Designing a minibinder against the enamine deaminase RidA

A protein surface that mixes charged and polar side chains with small nonpolar patches poses a chemical problem. Covering the nonpolar parts is favorable, but each polar group covered along with them loses contact with water and may need a new partner. The site considered here was a surface of this kind, made of helices and neighboring loops on an alphaproteobacterial RidA, an enzyme of the YjgF/YER057c/UK114 family that clears reactive enamine intermediates.

Target sequence: MTTTTHDPDTVPNLGIPTFTQGLMVEGVKDWFVLSGQIGLKADGTLAGRDTESQIRQAFANIANLLADAGLGLDDLVFLRFYLTDPADIPTMRTTRNDFLGSRKVPSTLLVITALANPDWTVEIEAVAARR

Starting sequence of the 94-residue minibinder: SDEIILDAEYDDGDGIRILLRLKLPNDKIIAYASLYKEEEDGEPVYTVNTFAYVKDDKGNITFDASALKKVEPKSEEEGLELQKKILKEIAENN

In silico complex, binder last:
Amino acid sequence: MTTTTHDPDTVPNLGIPTFTQGLMVEGVKDWFVLSGQIGLKADGTLAGRDTESQIRQAFANIANLLADAGLGLDDLVFLRFYLTDPADIPTMRTTRNDFLGSRKVPSTLLVITALANPDWTVEIEAVAARR
Amino acid sequence: SDEIILDAEYDDGDGIRILLRLKLPNDKIIAYASLYKEEEDGEPVYTVNTFAYVKDDKGNITFDASALKKVEPKSEEEGLELQKKILKEIAENN
Repeated sequence: MTTTTHDPDTVPNLGIPTFTQGLMVEGVKDWFVLSGQIGLKADGTLAGRDTESQIRQAFANIANLLADAGLGLDDLVFLRFYLTDPADIPTMRTTRNDFLGSRKVPSTLLVITALANPDWTVEIEAVAARR
Repeated sequence: SDEIILDAEYDDGDGIRILLRLKLPNDKIIAYASLYKEEEDGEPVYTVNTFAYVKDDKGNITFDASALKKVEPKSEEEGLELQKKILKEIAENN
């Protein structure tokens, strides 16, 4: 599988180091689509009431799901972030950079009215691919 | 042996992100310290975030909310020193 980032001057530069406007993925053999992940630990308890703890646990759940399928973070090709409070946008930017490291993944970030449980402040959808 | 690894580094002129990871001989804790430079009211603000995951025998990770700490150094240089100091302290306690 070969990936190529596309960030032309004709599309705005958002200044997000772990973001790319487009990702061409060539030679895909398998797709792995993940259910949206919330900040629950495997035992069903919330990692914390604060959004940062929930984000970091949701990313851990994504990492564990990828590993279960024999994949890793290098196989991520799309992310979608849902927050319930716009004050948490800077926190999401920080934590996504921590999680992705040097990887550039196309993504969308939305602030919505609510998630399925009012104690959940974040949900993260992911798509992965491999050759 | 204990080792501090540069996991990621960004410098786009307006913001600095430096992510360090602690490699321990005991692979049960994965600890990080990140340094950020952002702007608040036209002034630089530096933050060092420390966070960790606990790894089980199968390799699955769980966020350790008790390890989450934030410190605001006065400068980039102080932030770089603080990142390494915190990770070394974690290594000494593990």

All structures and outcomes described here were computed, and none was tested by experiment.

The starting design met the target mainly through the strands of a β-sheet. Binder A8 and Y10 lay against the target's loop residues G101 and P17, while binder L19, S34 and Y36 gathered around the helix carrying target T94 and D98. Binder F51, Y53 and the stretch from N60 to F63 faced a second helix, which included target R56, Q57, A60 and N64. Binder L68 and K70 reached target E52 on that same helix.

Each variant carried one or more swaps in the binder and was compared with the baseline, meaning the best design found up to that point. A swap was kept only if its variant became the new baseline.

1. The swap R17M, on the binder's second strand, improved predicted binding. The arginine had only grazed target N97, whereas the methionine settled against it. Both side chains are long and flexible, but arginine ends in a charged group that is costly to remove from water. Methionine could plausibly cover the asparagine without that cost. This variant became the baseline.

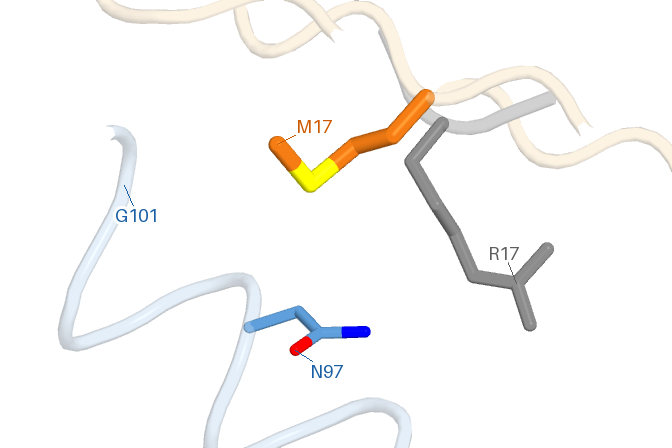
Binder swap R17M near target N97 and G101, with the old side chain in gray, the new one in orange and target residues in blue. These views use one predicted model apiece and draw its polar contacts as dashes; the text goes by what most predictions agree on, which may be fewer bonds.

2. With Y10D, on the first strand, the design ranked lower. The tyrosine had rested against target P17, and the aspartate still touched that residue, so the difference probably lay in the quality of the contact. An aromatic ring offers a broad face to a proline ring, while a short, charged side chain offers little nonpolar surface. The baseline kept Y10.

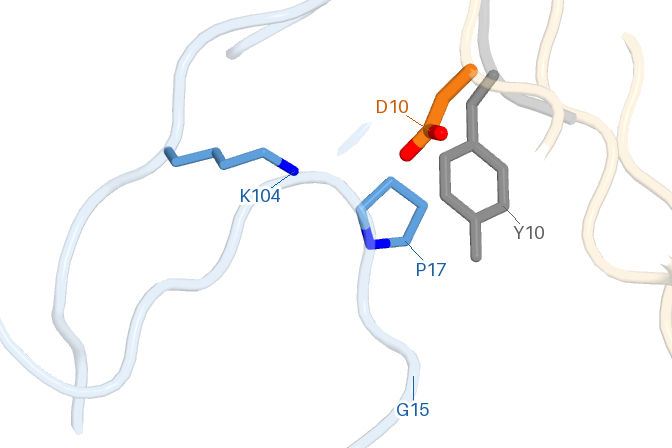
Binder swap Y10D, shown with target G15, P17 and K104.

3. Predicted binding was reduced by Y36F, on the third strand. The tyrosine had hydrogen-bonded to the backbone of target T94 and D98 and to the D98 side chain, while also lying against target T94, N97 and D98. Phenylalanine preserved the packing but lost the hydrogen bonds, and binder M17 no longer rested on target N97. Since the two side chains differ only by a hydroxyl, the comparison suggested that this group mattered, probably by satisfying polar atoms next to the ring. Y36 was retained.

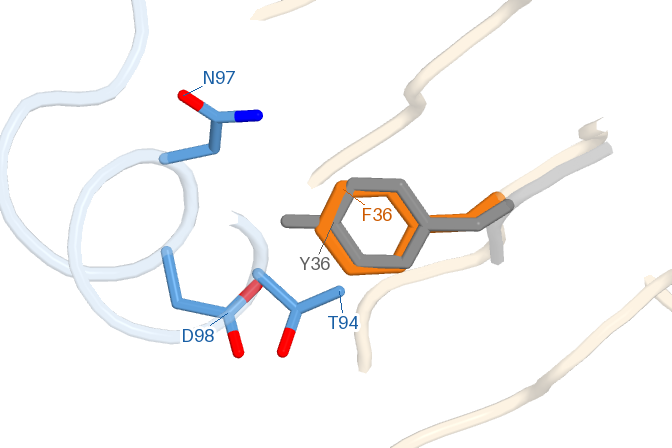
Binder swap Y36F, shown with target T94, N97 and D98.

4. The variant carrying Y53L, on the fourth strand, ranked far lower. The tyrosine had covered target A60, a small helical residue that leaves room for a large partner. With leucine, the binder could not be placed on the target with any confidence, so there were no new contacts to interpret. One possible explanation was that leucine lacked the reach and flat surface needed to fill the space over the alanine. The swap was discarded.

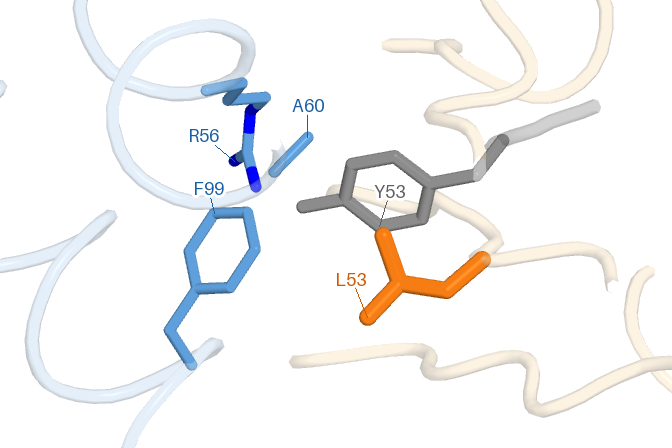
Binder swap Y53L, shown with target R56, A60 and F99.

5. L19F, on the second strand, greatly reduced predicted binding. The leucine had sat against target D98, the aspartate that also accepted hydrogen bonds from binder S34 and Y36. The phenylalanine variant gave no reliable model of the complex. Both residues are hydrophobic, which pointed to shape as the likely difficulty: a rigid ring may not have fitted where the branched leucine did. The baseline kept L19.

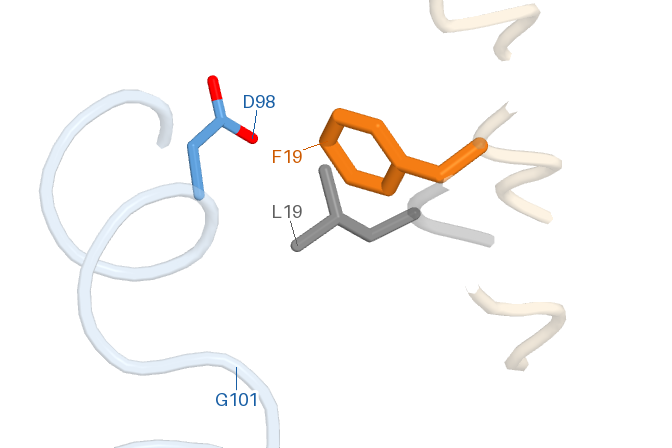
Binder swap L19F, shown with target D98 and G101.

6. Made together, E39L on the third strand and A67S in a loop improved predicted binding. Neither position had a persistent contact with the target before or after the change, so the contacts did not explain the gain. An indirect effect on the binder's conformation was possible, but the contributions of the two swaps could not be separated. Both passed into the new baseline.

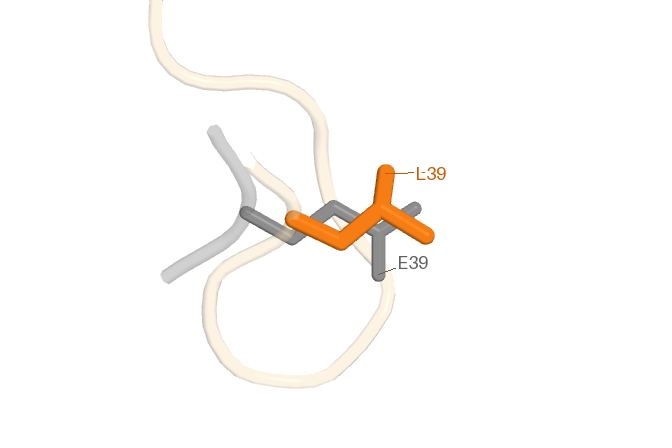
Binder swap E39L, with no target residue near enough to be drawn.

7. The design ranked higher with G15M, in the loop between the binder's first two strands. The glycine had made no lasting contact with the target, whereas methionine reached target P17, the proline already touched by binder Y10. A flexible, nonpolar side chain suits the exposed carbon atoms of a proline ring, and the gain probably came from covering more of them. M15 joined the baseline.

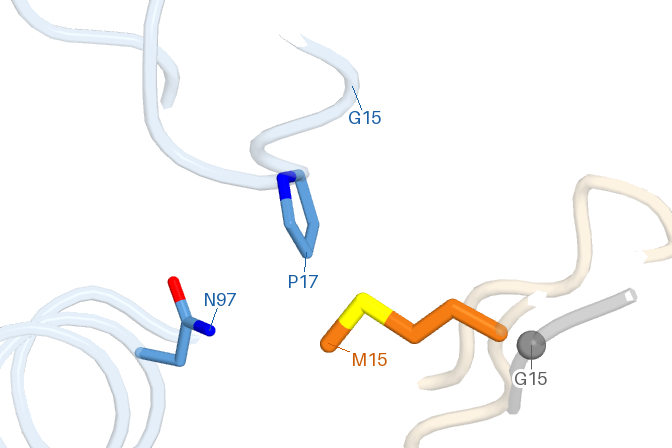
Binder swap G15M, shown with target G15, P17 and N97.

8. Combining Y36R with F51Y, on the third and fourth strands, reduced predicted binding sharply. The arginine kept a hydrogen bond to the backbone of target T94, still lay against that residue and formed a salt bridge with target D98. However, it lost the tyrosine's packing on target N97 and D98 and its hydrogen bond to the D98 backbone. Binder Y51 touched target R56 and D98, as the phenylalanine had. Elsewhere, binder M17 gained a contact with target G101, and binder L68 lost one that it had in the baseline with target R56. A salt bridge may have been a poor exchange for a well-seated ring, although the added hydroxyl at binder position 51 could also have contributed. Neither swap was kept.

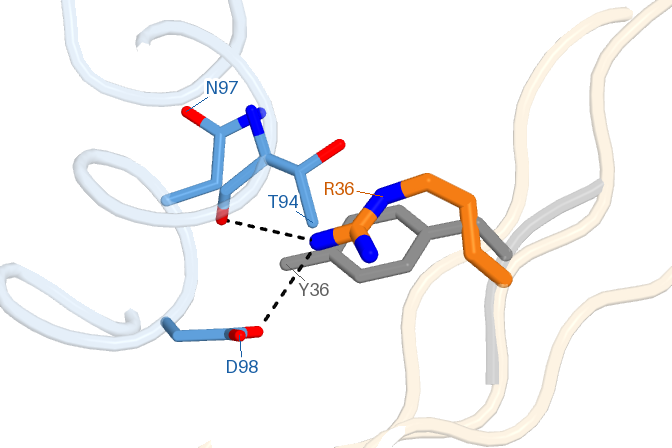
Binder swap Y36R, shown with target T94, N97 and D98.

9. The loop swap A65K left predicted binding essentially unchanged. The alanine had only brushed target A47 and S53. Lysine lay against target G48 and S53, hydrogen-bonded to S53 and made a salt bridge with target D50. These additions brought no clear benefit, perhaps because polar pairings must compete with water and because holding a long side chain in place costs entropy. A65 stayed in the baseline.

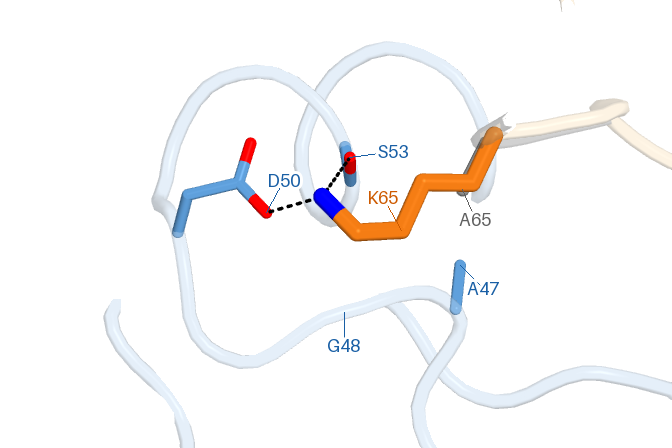
Binder swap A65K, shown with target A47, G48, D50 and S53.

10. With L19M, the design ranked much lower. Methionine touched target D98 just as leucine had, and the only contact lost was between binder L68 and target R56, so the contacts gave little explanation for a drop this large. Taken with L19F, the result suggested that hydrophobicity alone was insufficient here. Leucine's particular shape may have supported the interface or the surrounding side chains of the binder. L19 was again retained.

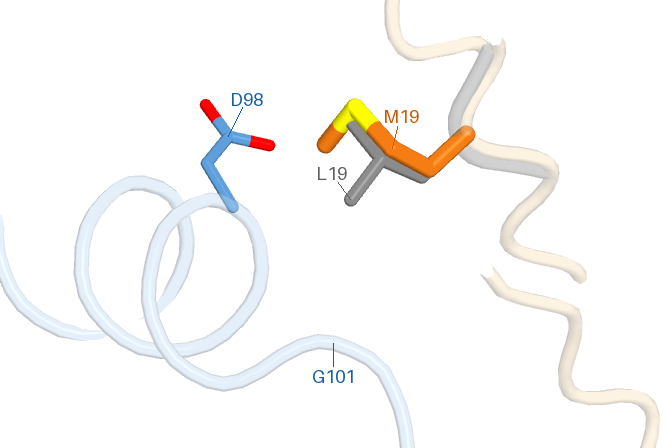
Binder swap L19M, shown with target D98 and G101.

11. Predicted binding was about the same after N60Q, on the fifth strand. The asparagine had rested against target N64, while glutamine, which carries the same amide on a longer stem, made only a glancing contact. This side-chain contact therefore appeared to contribute little. With no gain from the swap, the baseline kept N60.

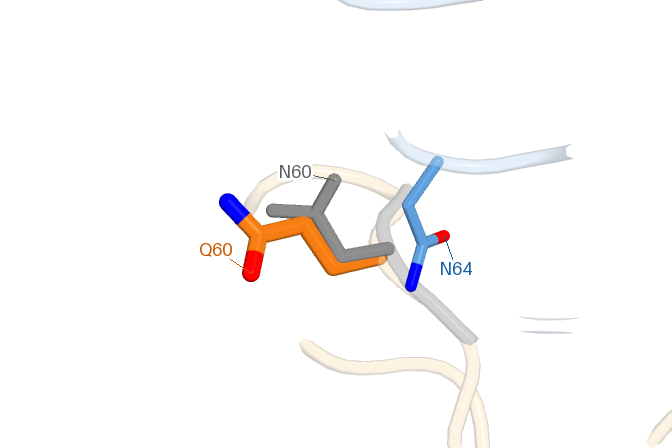
Binder swap N60Q, shown with target N64.

12. The T62Y variant, also altered on the fifth strand, ranked lower. The threonine had touched target K41, and the tyrosine reached both K41 and A42 in that target loop. At the same time, binder N60 came away from target N64, and binder L68 from target R56. The bulky ring may have shifted the way the strand sat on the target, and it also replaced a β-branched residue well suited to a sheet. T62 was retained.

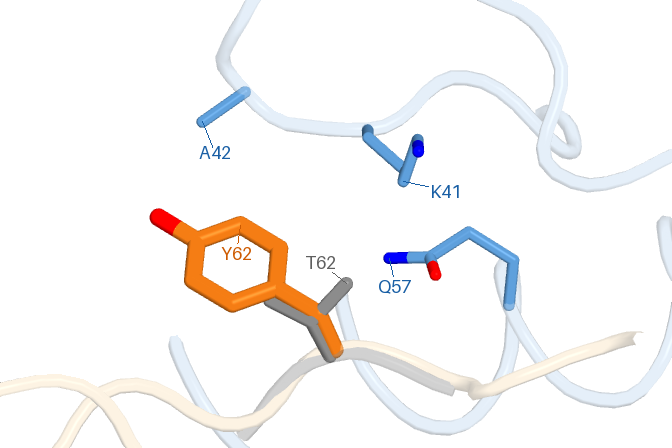
Binder swap T62Y, shown with target K41, A42 and Q57.

13. L68K, in a binder loop, made no clear difference to predicted binding. The leucine had lain against target E52 and R56. Lysine kept the contact with E52, gave up R56 and formed a salt bridge with target D50. As with A65K, a new charge pairing with this aspartate did not raise the ranking. The swap was not adopted.

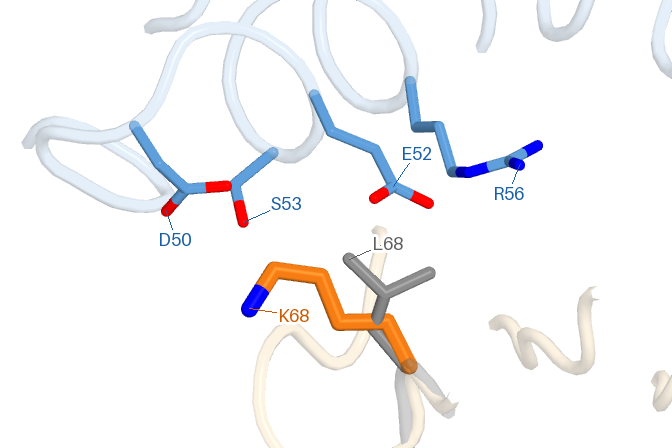
Binder swap L68K, shown with target D50, E52, S53 and R56.

14. Enlarging the ring with F51W left predicted binding roughly unchanged. The phenylalanine had spanned target R56 and D98, one on each helix, and tryptophan touched the same pair. Flat aromatic faces can lie along such charged side chains, and there was apparently room for a larger one. This tolerance hinted that Y36R had been the more damaging swap in variant 8, although F51Y was never tested alone. The baseline kept F51.

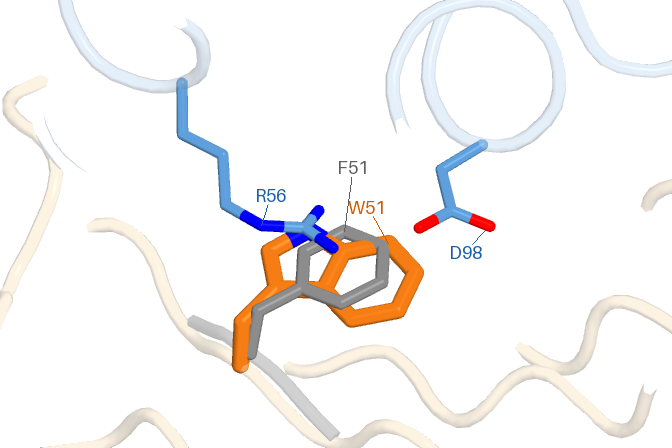
Binder swap F51W, shown with target R56 and D98.

15. Y10D was tried again, now in a baseline that had acquired E39L, A67S and G15M, and this time predicted binding was greatly reduced. Unlike the tyrosine, the aspartate held no stable contact with the target, and binder M15 also lost target P17. Binder L6 replaced binder A8 against target G101 and S102, suggesting that this edge of the sheet had slid. The tyrosine thus seemed to help position its neighbors as well as cover the proline. Y10 remained in the baseline.

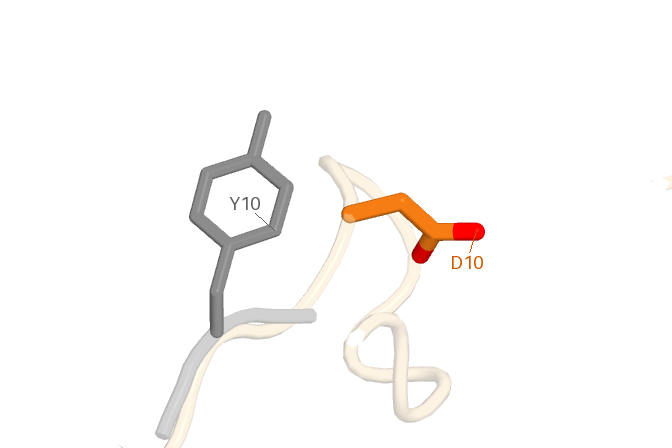
Binder swap Y10D, with the old binder superimposed on the new pose and no target residue near enough to be drawn.

16. A variant pairing A8N on the first strand with the loop swap A65M ranked far lower. The asparagine kept the alanine's contacts with target G101 and S102 and added a hydrogen bond to the G101 backbone. Methionine lay against target S53, which the alanine at binder position 65 had only skimmed, and binder L68 lost target R56. These contacts did not account for the size of the loss. Because position 65 had tolerated a long lysine, crowding at position 8 was a reasonable suspect, but neither swap was isolated. Both were dropped.

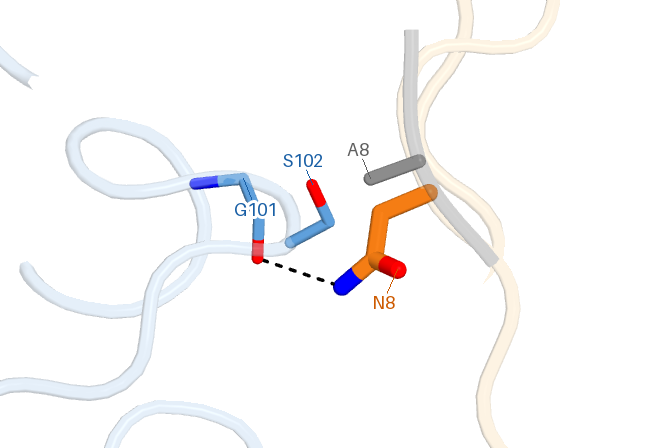
Binder swap A8N, shown with target G101 and S102.

17. Shortening the side chain with L68A left the ranking about where it was. Alanine lost the leucine's contact with target R56 and only just reached target E52. Together with L68K, this suggested that the leucine's packing contributed little. It also made the loss of its R56 contact an unlikely explanation for the declines in earlier variants. The baseline kept L68.

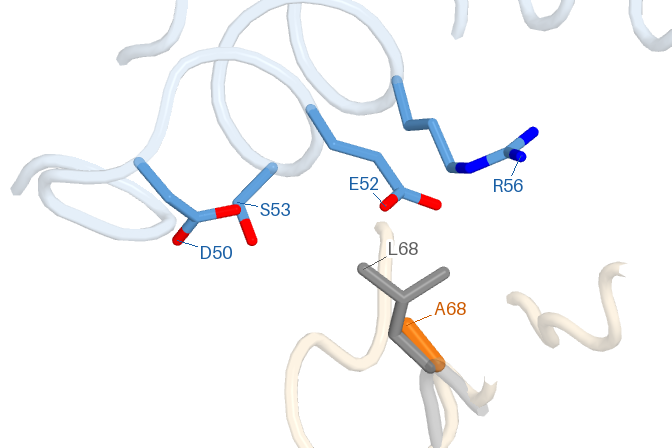
Binder swap L68A, shown with target D50, E52, S53 and R56.

18. Predicted binding was strongly reduced when Y36G was combined with I61L. Glycine retained none of the tyrosine's hydrogen bonds or packing around target T94, N97 and D98. On the fifth strand, leucine kept the isoleucine's backbone hydrogen bond to target N64 but lost its contact with target A60, and binder L68 again left target R56. Given the effect of removing only the hydroxyl in Y36F, losing the whole side chain was a likely contributor, though the share due to I61L remained unknown. Neither swap was kept.

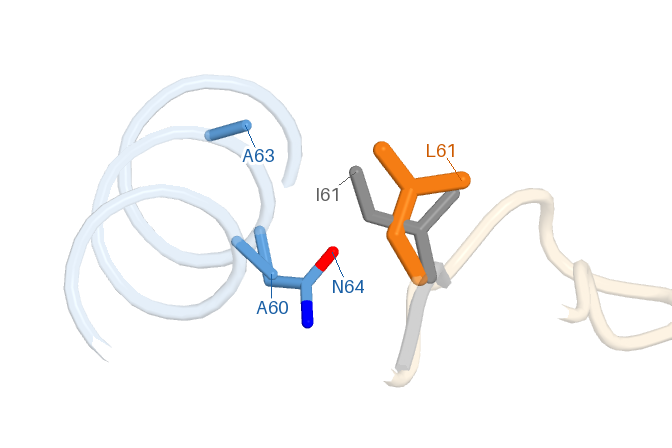
Binder swap I61L, shown with target A60, A63 and N64.

The best design overall was variant 7, which carried G15M, R17M, E39L and A67S. It ranked far higher than the starting design, and its interface was predicted with confidence.

Final sequence: SDEIILDAEYDDGDMIMILLRLKLPNDKIIAYASLYKELEDGEPVYTVNTFAYVKDDKGNITFDASSLKKVEPKSEEEGLELQKKILKEIAENN

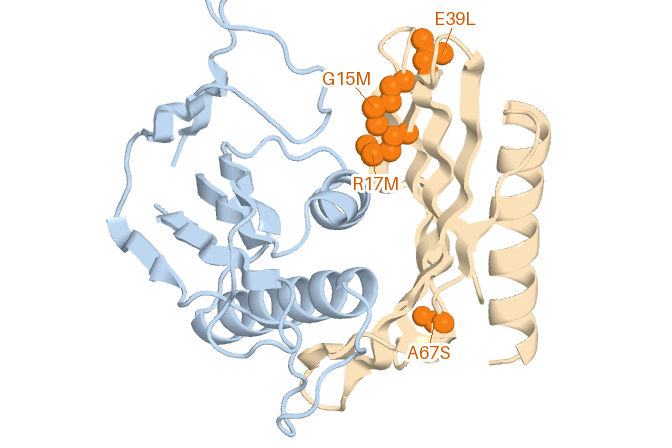
The final complex, with the target in pale blue, the binder in pale orange and the side chains that differ from the starting design as orange spheres.

The predictions favored a binder that covered this polar site with well-fitted aromatic and nonpolar side chains, supported by specific hydrogen bonds. Around target T94, N97 and D98, they favored tyrosine at binder position 36, with both ring and hydroxyl, leucine at 19 and methionine at 17. Over target P17, they favored tyrosine at binder position 10 and methionine at 15. Target A60 was best covered by tyrosine at binder position 53, while either phenylalanine or tryptophan at 51 could span target R56 and D98.

Other parts of the interface were less well defined. Binder S34 hydrogen-bonded to target D98, F63 lay along target S53, R56 and Q57, and K70 paired with target E52, but none was varied. Binder A8 and I61 were changed only in pairs that ranked far lower, so keeping them was the cautious reading. L39 and S67 were favored together, with no contact to explain why, and binder positions 60, 65 and 68 tolerated the single swaps tried.

The predictions argued against replacing the ring at binder position 10 or 53 with a smaller side chain, removing the hydroxyl at 36, exchanging the leucine at 19 even for another hydrophobic residue, or placing a bulky ring at 62. They also gave no reason to add salt bridges to target D50, since those extra contacts left predicted binding unchanged.